Mutating an antibody Fv against an Asp23/Gls24 family protein

The target was an Asp23/Gls24 family envelope stress response protein from Micromonospora.

Target sequence: MTGTLQRRGTSAQDRPVAPARPWTEEWLARLAADAARLTPAVSGPTAAVRVAGQAARIDLDLAVNYGTHLPTLAAAVRRRVTARIEAHTGLTVESVTVTVVDMLLPADPPTAGGDRPRGGGIPAAGG

Starting Fv, numbered sequentially along each chain: VH: QVQLVQSGAEVKKPGASVKVSCKGSGYNIYKRILHWVRQAPGQRLEWIGEIVAALGETKYNQKFKGRVTLTVDISASTAYMELSSLRSEDTAVYYCARFIYLSPNDEDIWGQGTLVTVSS VL: DVVMTQSPLSLPVTPGEPASISCRSSQSLDDELILTVLNWYLQKPGQSPQLLIYGVSIRASGVPDRFSGSGSGTDFTLKISRVEAEDVGVYYCMQYSLGSSTFGQGTKVEIK

This is the structural model for those sequences.
Amino acid sequence: MTGTLQRRGTSAQDRPVAPARPWTEEWLARLAADAARLTPAVSGPTAAVRVAGQAARIDLDLAVNYGTHLPTLAAAVRRRVTARIEAHTGLTVESVTVTVVDMLLPADPPTAGGDRPRGGGIPAAGG
Amino acid sequence: QVQLVQSGAEVKKPGASVKVSCKGSGYNIYKRILHWVRQAPGQRLEWIGEIVAALGETKYNQKFKGRVTLTVDISASTAYMELSSLRSEDTAVYYCARFIYLSPNDEDIWGQGTLVTVSS
Amino acid sequence: DVVMTQSPLSLPVTPGEPASISCRSSQSLDDELILTVLNWYLQKPGQSPQLLIYGVSIRASGVPDRFSGSGSGTDFTLKISRVEAEDVGVYYCMQYSLGSSTFGQGTKVEIK
Repeated sequence: MTGTLQRRGTSAQDRPVAPARPWTEEWLARLAADAARLTPAVSGPTAAVRVAGQAARIDLDLAVNYGTHLPTLAAAVRRRVTARIEAHTGLTVESVTVTVVDMLLPADPPTAGGDRPRGGGIPAAGG
Repeated sequence: QVQLVQSGAEVKKPGASVKVSCKGSGYNIYKRILHWVRQAPGQRLEWIGEIVAALGETKYNQKFKGRVTLTVDISASTAYMELSSLRSEDTAVYYCARFIYLSPNDEDIWGQGTLVTVSS
Repeated sequence: DVVMTQSPLSLPVTPGEPASISCRSSQSLDDELILTVLNWYLQKPGQSPQLLIYGVSIRASGVPDRFSGSGSGTDFTLKISRVEAEDVGVYYCMQYSLGSSTFGQGTKVEIK
């Protein structure tokens, strides 16, 4: 697995070294996107995560519903992603940069698979 | 040593409410997600919901939505589950737990369980 | 909601012999858009559940190496290479995603 957690090839009694990071940056990016998706009005989140030492930096791209107050949404997304990453990993999240890459027009219900690309996406004032 | 210690057994009548506590010992629950799970006699484990302690943010199994409220008191390192409008079918052992997602930095920890008996 | 289905529901075993428990999810757990984790628990009589395996195949701290987990997609397996008397109890698989978790029905393992 690209992004595979560090594996333990022996029983727990034989753990000579317990690594501090059983996750990969790709895995953390999926976790961050999933956390962002829990926010109402957010669609199609994708993330990139970089880890240095015990710190993480997170870049999120996402779509939002038309009429959303972007600074309020971005703050809520940053808080949720931070809390969830820190709770699952013990890392300190140094930053979460949110970019709004699309705004969804009214009457477009969410569908399985989530994303609806729109031509000419609107750059966000993400924070 | 990290533990989750729950309040004692309760006997309730139908229509009442119950509030079960879950105290973290040996760590600060602030950066944790706490789960509640129940088990009726002879039945499977059933997830009730979760609370993100730092946010107070909750998600509930739809079966319990409207009757369950999860809260935390960060300063007391204690989580609470309140279940209202009790029915005899709510008789179960209620657990609080911390699941390991994919991080060995945290342990999967379960409270000892709280028996709630609902009888008329 | 993801439904987890275990088989068998009852598994009488002879000490020293292998045992295998199957768990099937109603949806693939490999969905790239939703991160989902598959764990195995043992609940011994009168006790809280104890984690055996997390992340499909990673043994939890203190778990003997006779326990192993495998699988992907919708099909997952817990194996016990040599059952011991202390292994009796009910085994549960659990899927966990952010904001949702579901357990299987349980497999009762008991000595013949």

All structures and binding effects described here were predicted by computation, and none was measured.

1. The first round changed light-chain Ile34 to Gly in CDR-L1, where the isoleucine only grazed target Arg30 and Asp34. Predicted binding was stronger, and this design became the incumbent. The glycine made no stable contact, but the Fv shifted, bringing heavy-chain Leu55 against target Arg80. Heavy-chain Glu50 lost its salt bridge to target Arg84, and CDR-L1 lost backbone hydrogen bonds to target Arg30 and Arg37. Glycine's small size or backbone freedom may have allowed a better overall fit.

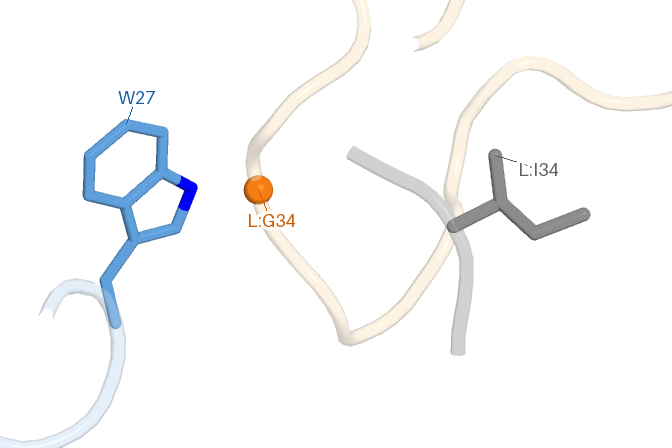
Light-chain Ile34 to Gly near target Trp27, with the old binder laid onto the new pose, the old side chain gray, the new residue orange and the target blue. Dashes in these pictures mark polar contacts in a single prediction; the description keeps to bonds found in a majority of the models.

2. Next came light-chain Gly34 to Arg, at a position now without a lasting contact. The mutation was expected to hurt, so glycine stayed. The arginine merely brushed target Trp27 in an altered pose. With both isoleucine and arginine behind glycine, this loop position seemed to favor smallness or flexibility.

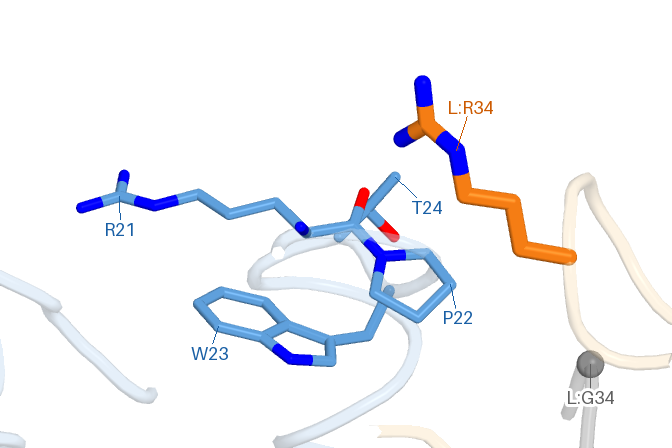
Light-chain Gly34 to Arg beside target Arg21, Pro22, Trp23 and Thr24, with the old binder superposed on the new pose.

3. Heavy-chain Arg32 to Val replaced a CDR-H1 residue lying lightly against target Glu86, Ala87 and Gly90. Predicted binding was weaker, and the incumbent stood. Valine kept only a faint contact with target Ala87, while the pose moved and heavy-chain Tyr101 met target Trp27. Losing a positive charge near the target's glutamate may have outweighed that new packing.

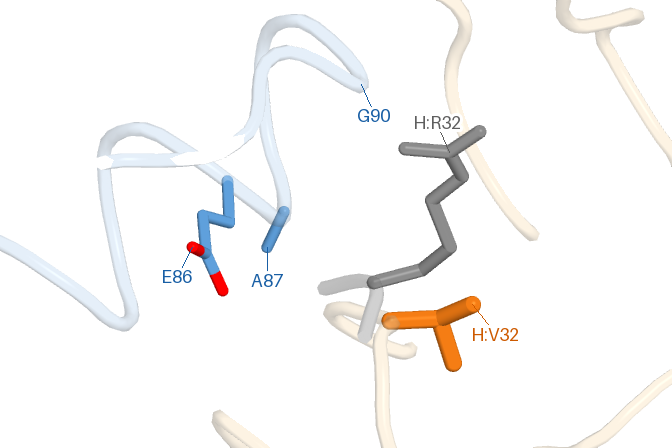
Heavy-chain Arg32 to Val, with target Glu86, Ala87 and Gly90.

4. In CDR-H2, heavy-chain Val52 to Tyr enlarged a side chain that just reached target Arg84. This was predicted to be very harmful and was dropped. No reliable pose emerged, so there were no new contacts to interpret. Possibly the ring was too large for the space against the target helix.

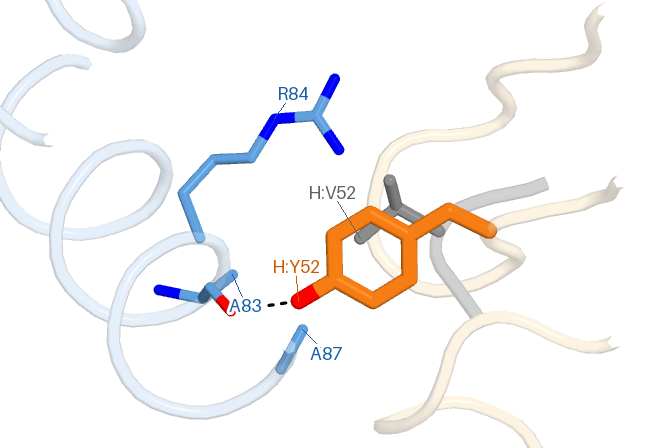
Heavy-chain Val52 to Tyr, with target Ala83, Arg84 and Ala87.

5. Heavy-chain Glu57 to Tyr, also in CDR-H2, replaced a residue salt-bridged to target Arg80 and Arg84. Predicted binding was far weaker, and the glutamate was retained. The variant could not be placed on the target with confidence. A neutral tyrosine cannot pair with these arginines as a carboxylate does, so the mutation probably removed an electrostatic anchor.

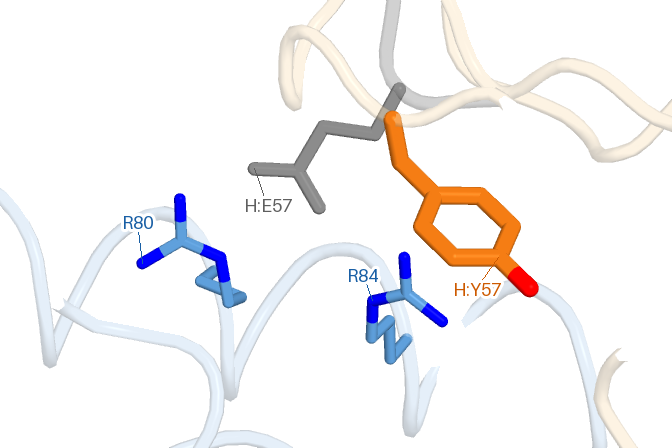
Heavy-chain Glu57 to Tyr near target Arg80 and Arg84, with the variant laid onto the incumbent's pose.

6. This round tried light-chain Tyr96 to Leu in CDR-L3, where the tyrosine made marginal contact with target His88. The mutation was predicted to be harmless but no improvement, and it was not adopted. Leucine found no steady partner, and the pose shifted. The tyrosine's contact had apparently contributed little.

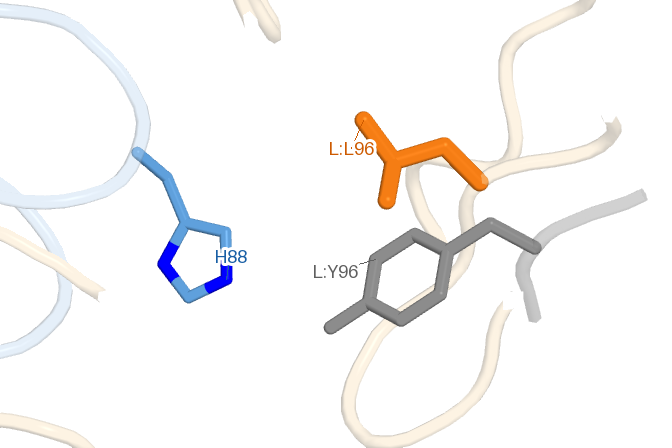
Light-chain Tyr96 to Leu, with target His88.

7. Two mutations came together, heavy-chain Ile33 to Val in CDR-H1 and light-chain Gly99 to Asp in CDR-L3. The isoleucine rested on target Ala87 and His88, while the glycine had no regular partner. The pair was expected to hurt and was discarded. Valine kept both contacts, aspartate made none that persisted, and heavy-chain Tyr101 gained packing against target Trp27. These contacts did not explain the result, and neither mutation could be singled out.

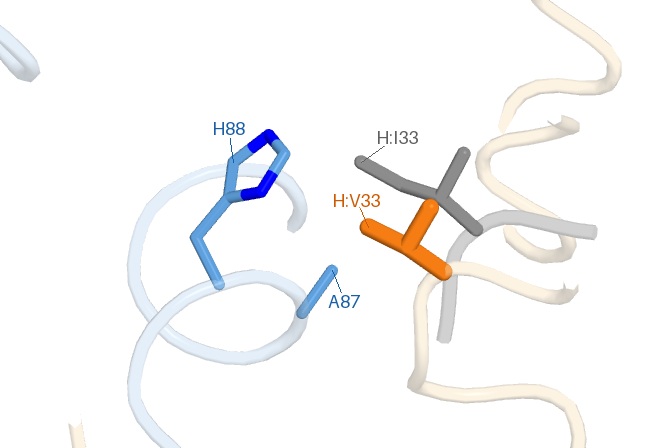
Heavy-chain Ile33 to Val, with target Ala87 and His88.

8. Heavy-chain Glu57 to Asp was combined with light-chain Arg59 to Phe in CDR-L2. The glutamate bridged target Arg80 and Arg84, whereas the light-chain arginine had no stable contact. Predicted binding was weaker, leaving the incumbent in place. Aspartate reached only target Arg80, and phenylalanine skimmed target Arg7, Arg8 and Pro16. In the shifted pose, heavy-chain Glu50 picked up target Arg84, heavy-chain Tyr101 packed against target Trp27, and light-chain Leu35 against target Arg30. The acid's shorter reach was a plausible cause, though the phenylalanine could also have been responsible.

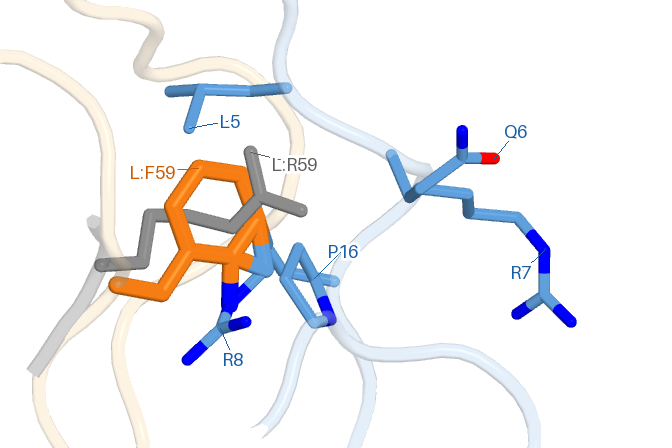
Light-chain Arg59 to Phe near target Leu5, Gln6, Arg7, Arg8 and Pro16, with the old binder laid onto the new pose.

9. Heavy-chain Phe99 to Tyr added a hydroxyl to a CDR-H3 residue with no consistent target contact. It was predicted to be helpful, and the variant became the incumbent. Tyrosine did not engage the target either, so the contacts offered no explanation. The hydroxyl might have steadied the base of the loop.

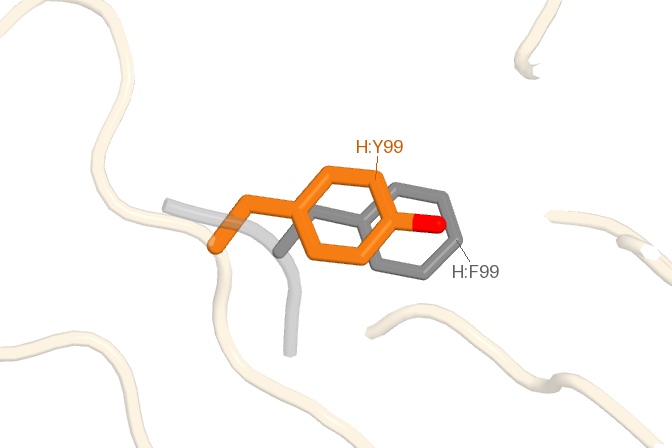
Heavy-chain Phe99 to Tyr, with no target residue close enough to draw.

10. Heavy-chain Asn28 to Thr in CDR-H1 was paired with heavy-chain Ile100 to Leu in CDR-H3. Neither original residue made a lasting target contact. Together the mutations were expected to help, and both were carried forward. The new residues likewise lacked steady contacts. An indirect effect on loop shape was possible, but the credit could not be assigned to either one.

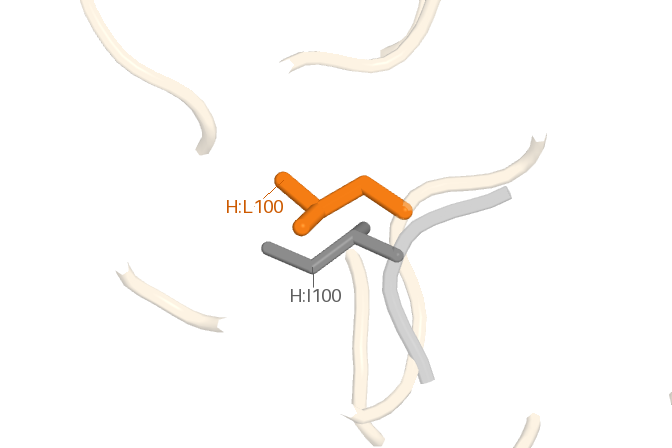
Heavy-chain Ile100 to Leu, with no target residue within drawing range.

11. Light-chain Ile58 to Asn put a polar group at a CDR-L2 position with no stable hold on the target. Predicted binding was weaker, so isoleucine remained. Asparagine grazed target Ala20, and the Fv moved, losing CDR-L1 contacts that the incumbent had by then acquired. Light-chain Asp31 gave up its hydrogen bond to target Trp27 and salt bridge to target Arg30, and light-chain Leu35 left target Pro22. Those losses probably accounted for the decline.

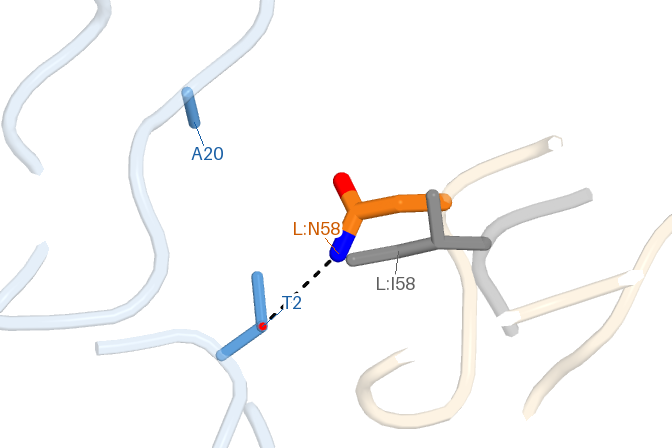
Light-chain Ile58 to Asn, with target Thr2 and Ala20.

12. This round joined heavy-chain Val52 to Phe with light-chain Glu32 to Ile in CDR-L1. The valine lightly touched target Arg84 and Ala87, and the glutamate formed a salt bridge with target Arg30. The combination was predicted to be harmful and was rejected. Phenylalanine packed against target Ala83, Arg84 and Ala87, while the new isoleucine found no partner. As the pose changed, heavy-chain Leu102 gained a backbone hydrogen bond with target His88, and light-chain Ile58 settled on target Pro22. However, heavy-chain Lys31 lost its salt bridge to target Glu86, and heavy-chain Ile33 came off target Ala87 and His88. Crowding by the ring would fit round 4, although removing the glutamate may have mattered as much.

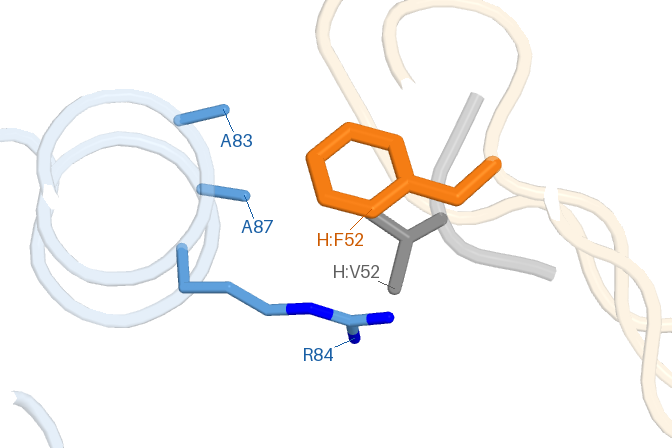
Heavy-chain Val52 to Phe, with target Ala83, Arg84 and Ala87.

13. Heavy-chain Ser103 to Leu and heavy-chain Pro104 to Tyr altered neighbors in CDR-H3. The serine packed against target Thr89 and hydrogen-bonded to its backbone, while the proline lay on target Ala20 and Arg21. Predicted binding was weaker, and neither mutation was kept. In a shifted pose, leucine still touched target Thr89, and tyrosine contacted target Arg21 and Gln54 and made a backbone-to-backbone hydrogen bond with target Thr89. The cost may have come from losing the serine's hydroxyl, the proline's rigidity, or both.

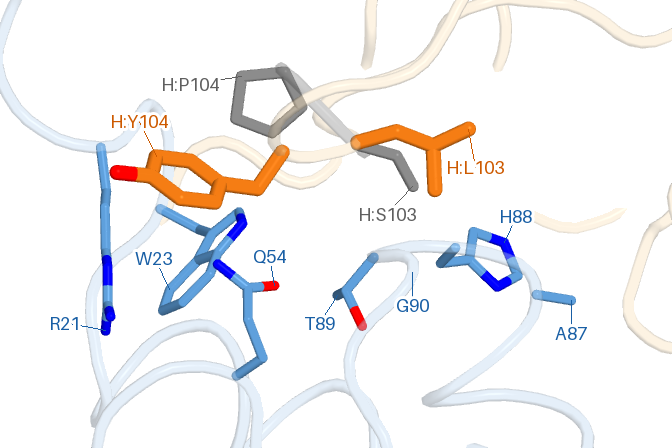
Heavy-chain Ser103 to Leu and Pro104 to Tyr among target residues including Arg21, Gln54 and Thr89, with the old binder superposed on the new pose.

14. Heavy-chain Asn105 to Ser shortened a CDR-H3 residue in glancing contact with target Gln54. Predicted binding was essentially unchanged, and the incumbent stayed. Serine made no persistent contact and the pose moved, suggesting that the asparagine's touch had been dispensable.

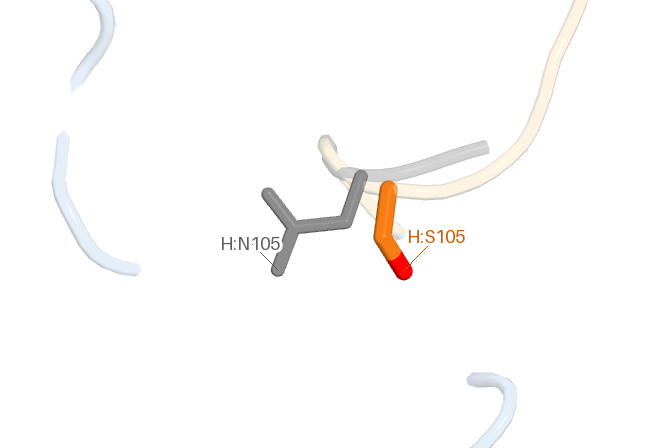
Heavy-chain Asn105 to Ser, with the old binder laid onto the new pose and no target residue near enough to draw.

The best design came from round 10 and carried light-chain Ile34 to Gly with heavy-chain Asn28 to Thr, Phe99 to Tyr and Ile100 to Leu. Its predicted binding was far stronger than that of the starting Fv, and its interface was modelled with moderate confidence. None of the new residues steadily touched the target, so the gains were probably indirect.

Final sequence: VH: QVQLVQSGAEVKKPGASVKVSCKGSGYTIYKRILHWVRQAPGQRLEWIGEIVAALGETKYNQKFKGRVTLTVDISASTAYMELSSLRSEDTAVYYCARYLYLSPNDEDIWGQGTLVTVSS VL: DVVMTQSPLSLPVTPGEPASISCRSSQSLDDELGLTVLNWYLQKPGQSPQLLIYGVSIRASGVPDRFSGSGSGTDFTLKISRVEAEDVGVYYCMQYSLGSSTFGQGTKVEIK

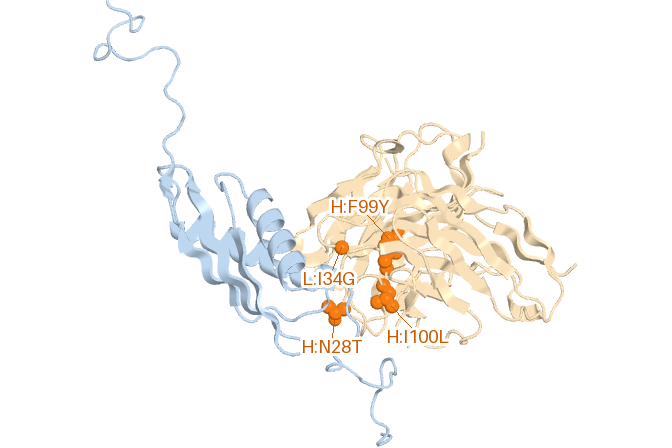
The whole final complex, with the target pale blue, the binder pale orange and the side chains that differ from the start as orange spheres.

The predictions favored a binder that matched the charges on the target's helices: an acid with glutamate's reach at heavy-chain Glu57 for target Arg80 and Arg84, acids at light-chain Asp31 and Glu32 for target Arg30, and a base at heavy-chain Lys31 for target Glu86.

They also favored nonpolar packing. Light-chain Leu33, Leu35 and Leu98 and heavy-chain Leu102 gathered around target Trp27, heavy-chain Ile33 and Tyr101 met target His88, and heavy-chain Leu55 lay along the helix around target Ala83. Heavy-chain Ser103 offered a small hydrogen-bonding side chain to target Thr89, while heavy-chain Pro104 rested on target Ala20 and Arg21.

Behind these contacts, the predictions preferred light-chain Gly34 and Ile58, heavy-chain Arg32 and Tyr99, and heavy-chain Thr28 and Leu100 as a pair. They argued most strongly against tyrosine in place of heavy-chain Glu57 and a bulky ring in place of heavy-chain Val52.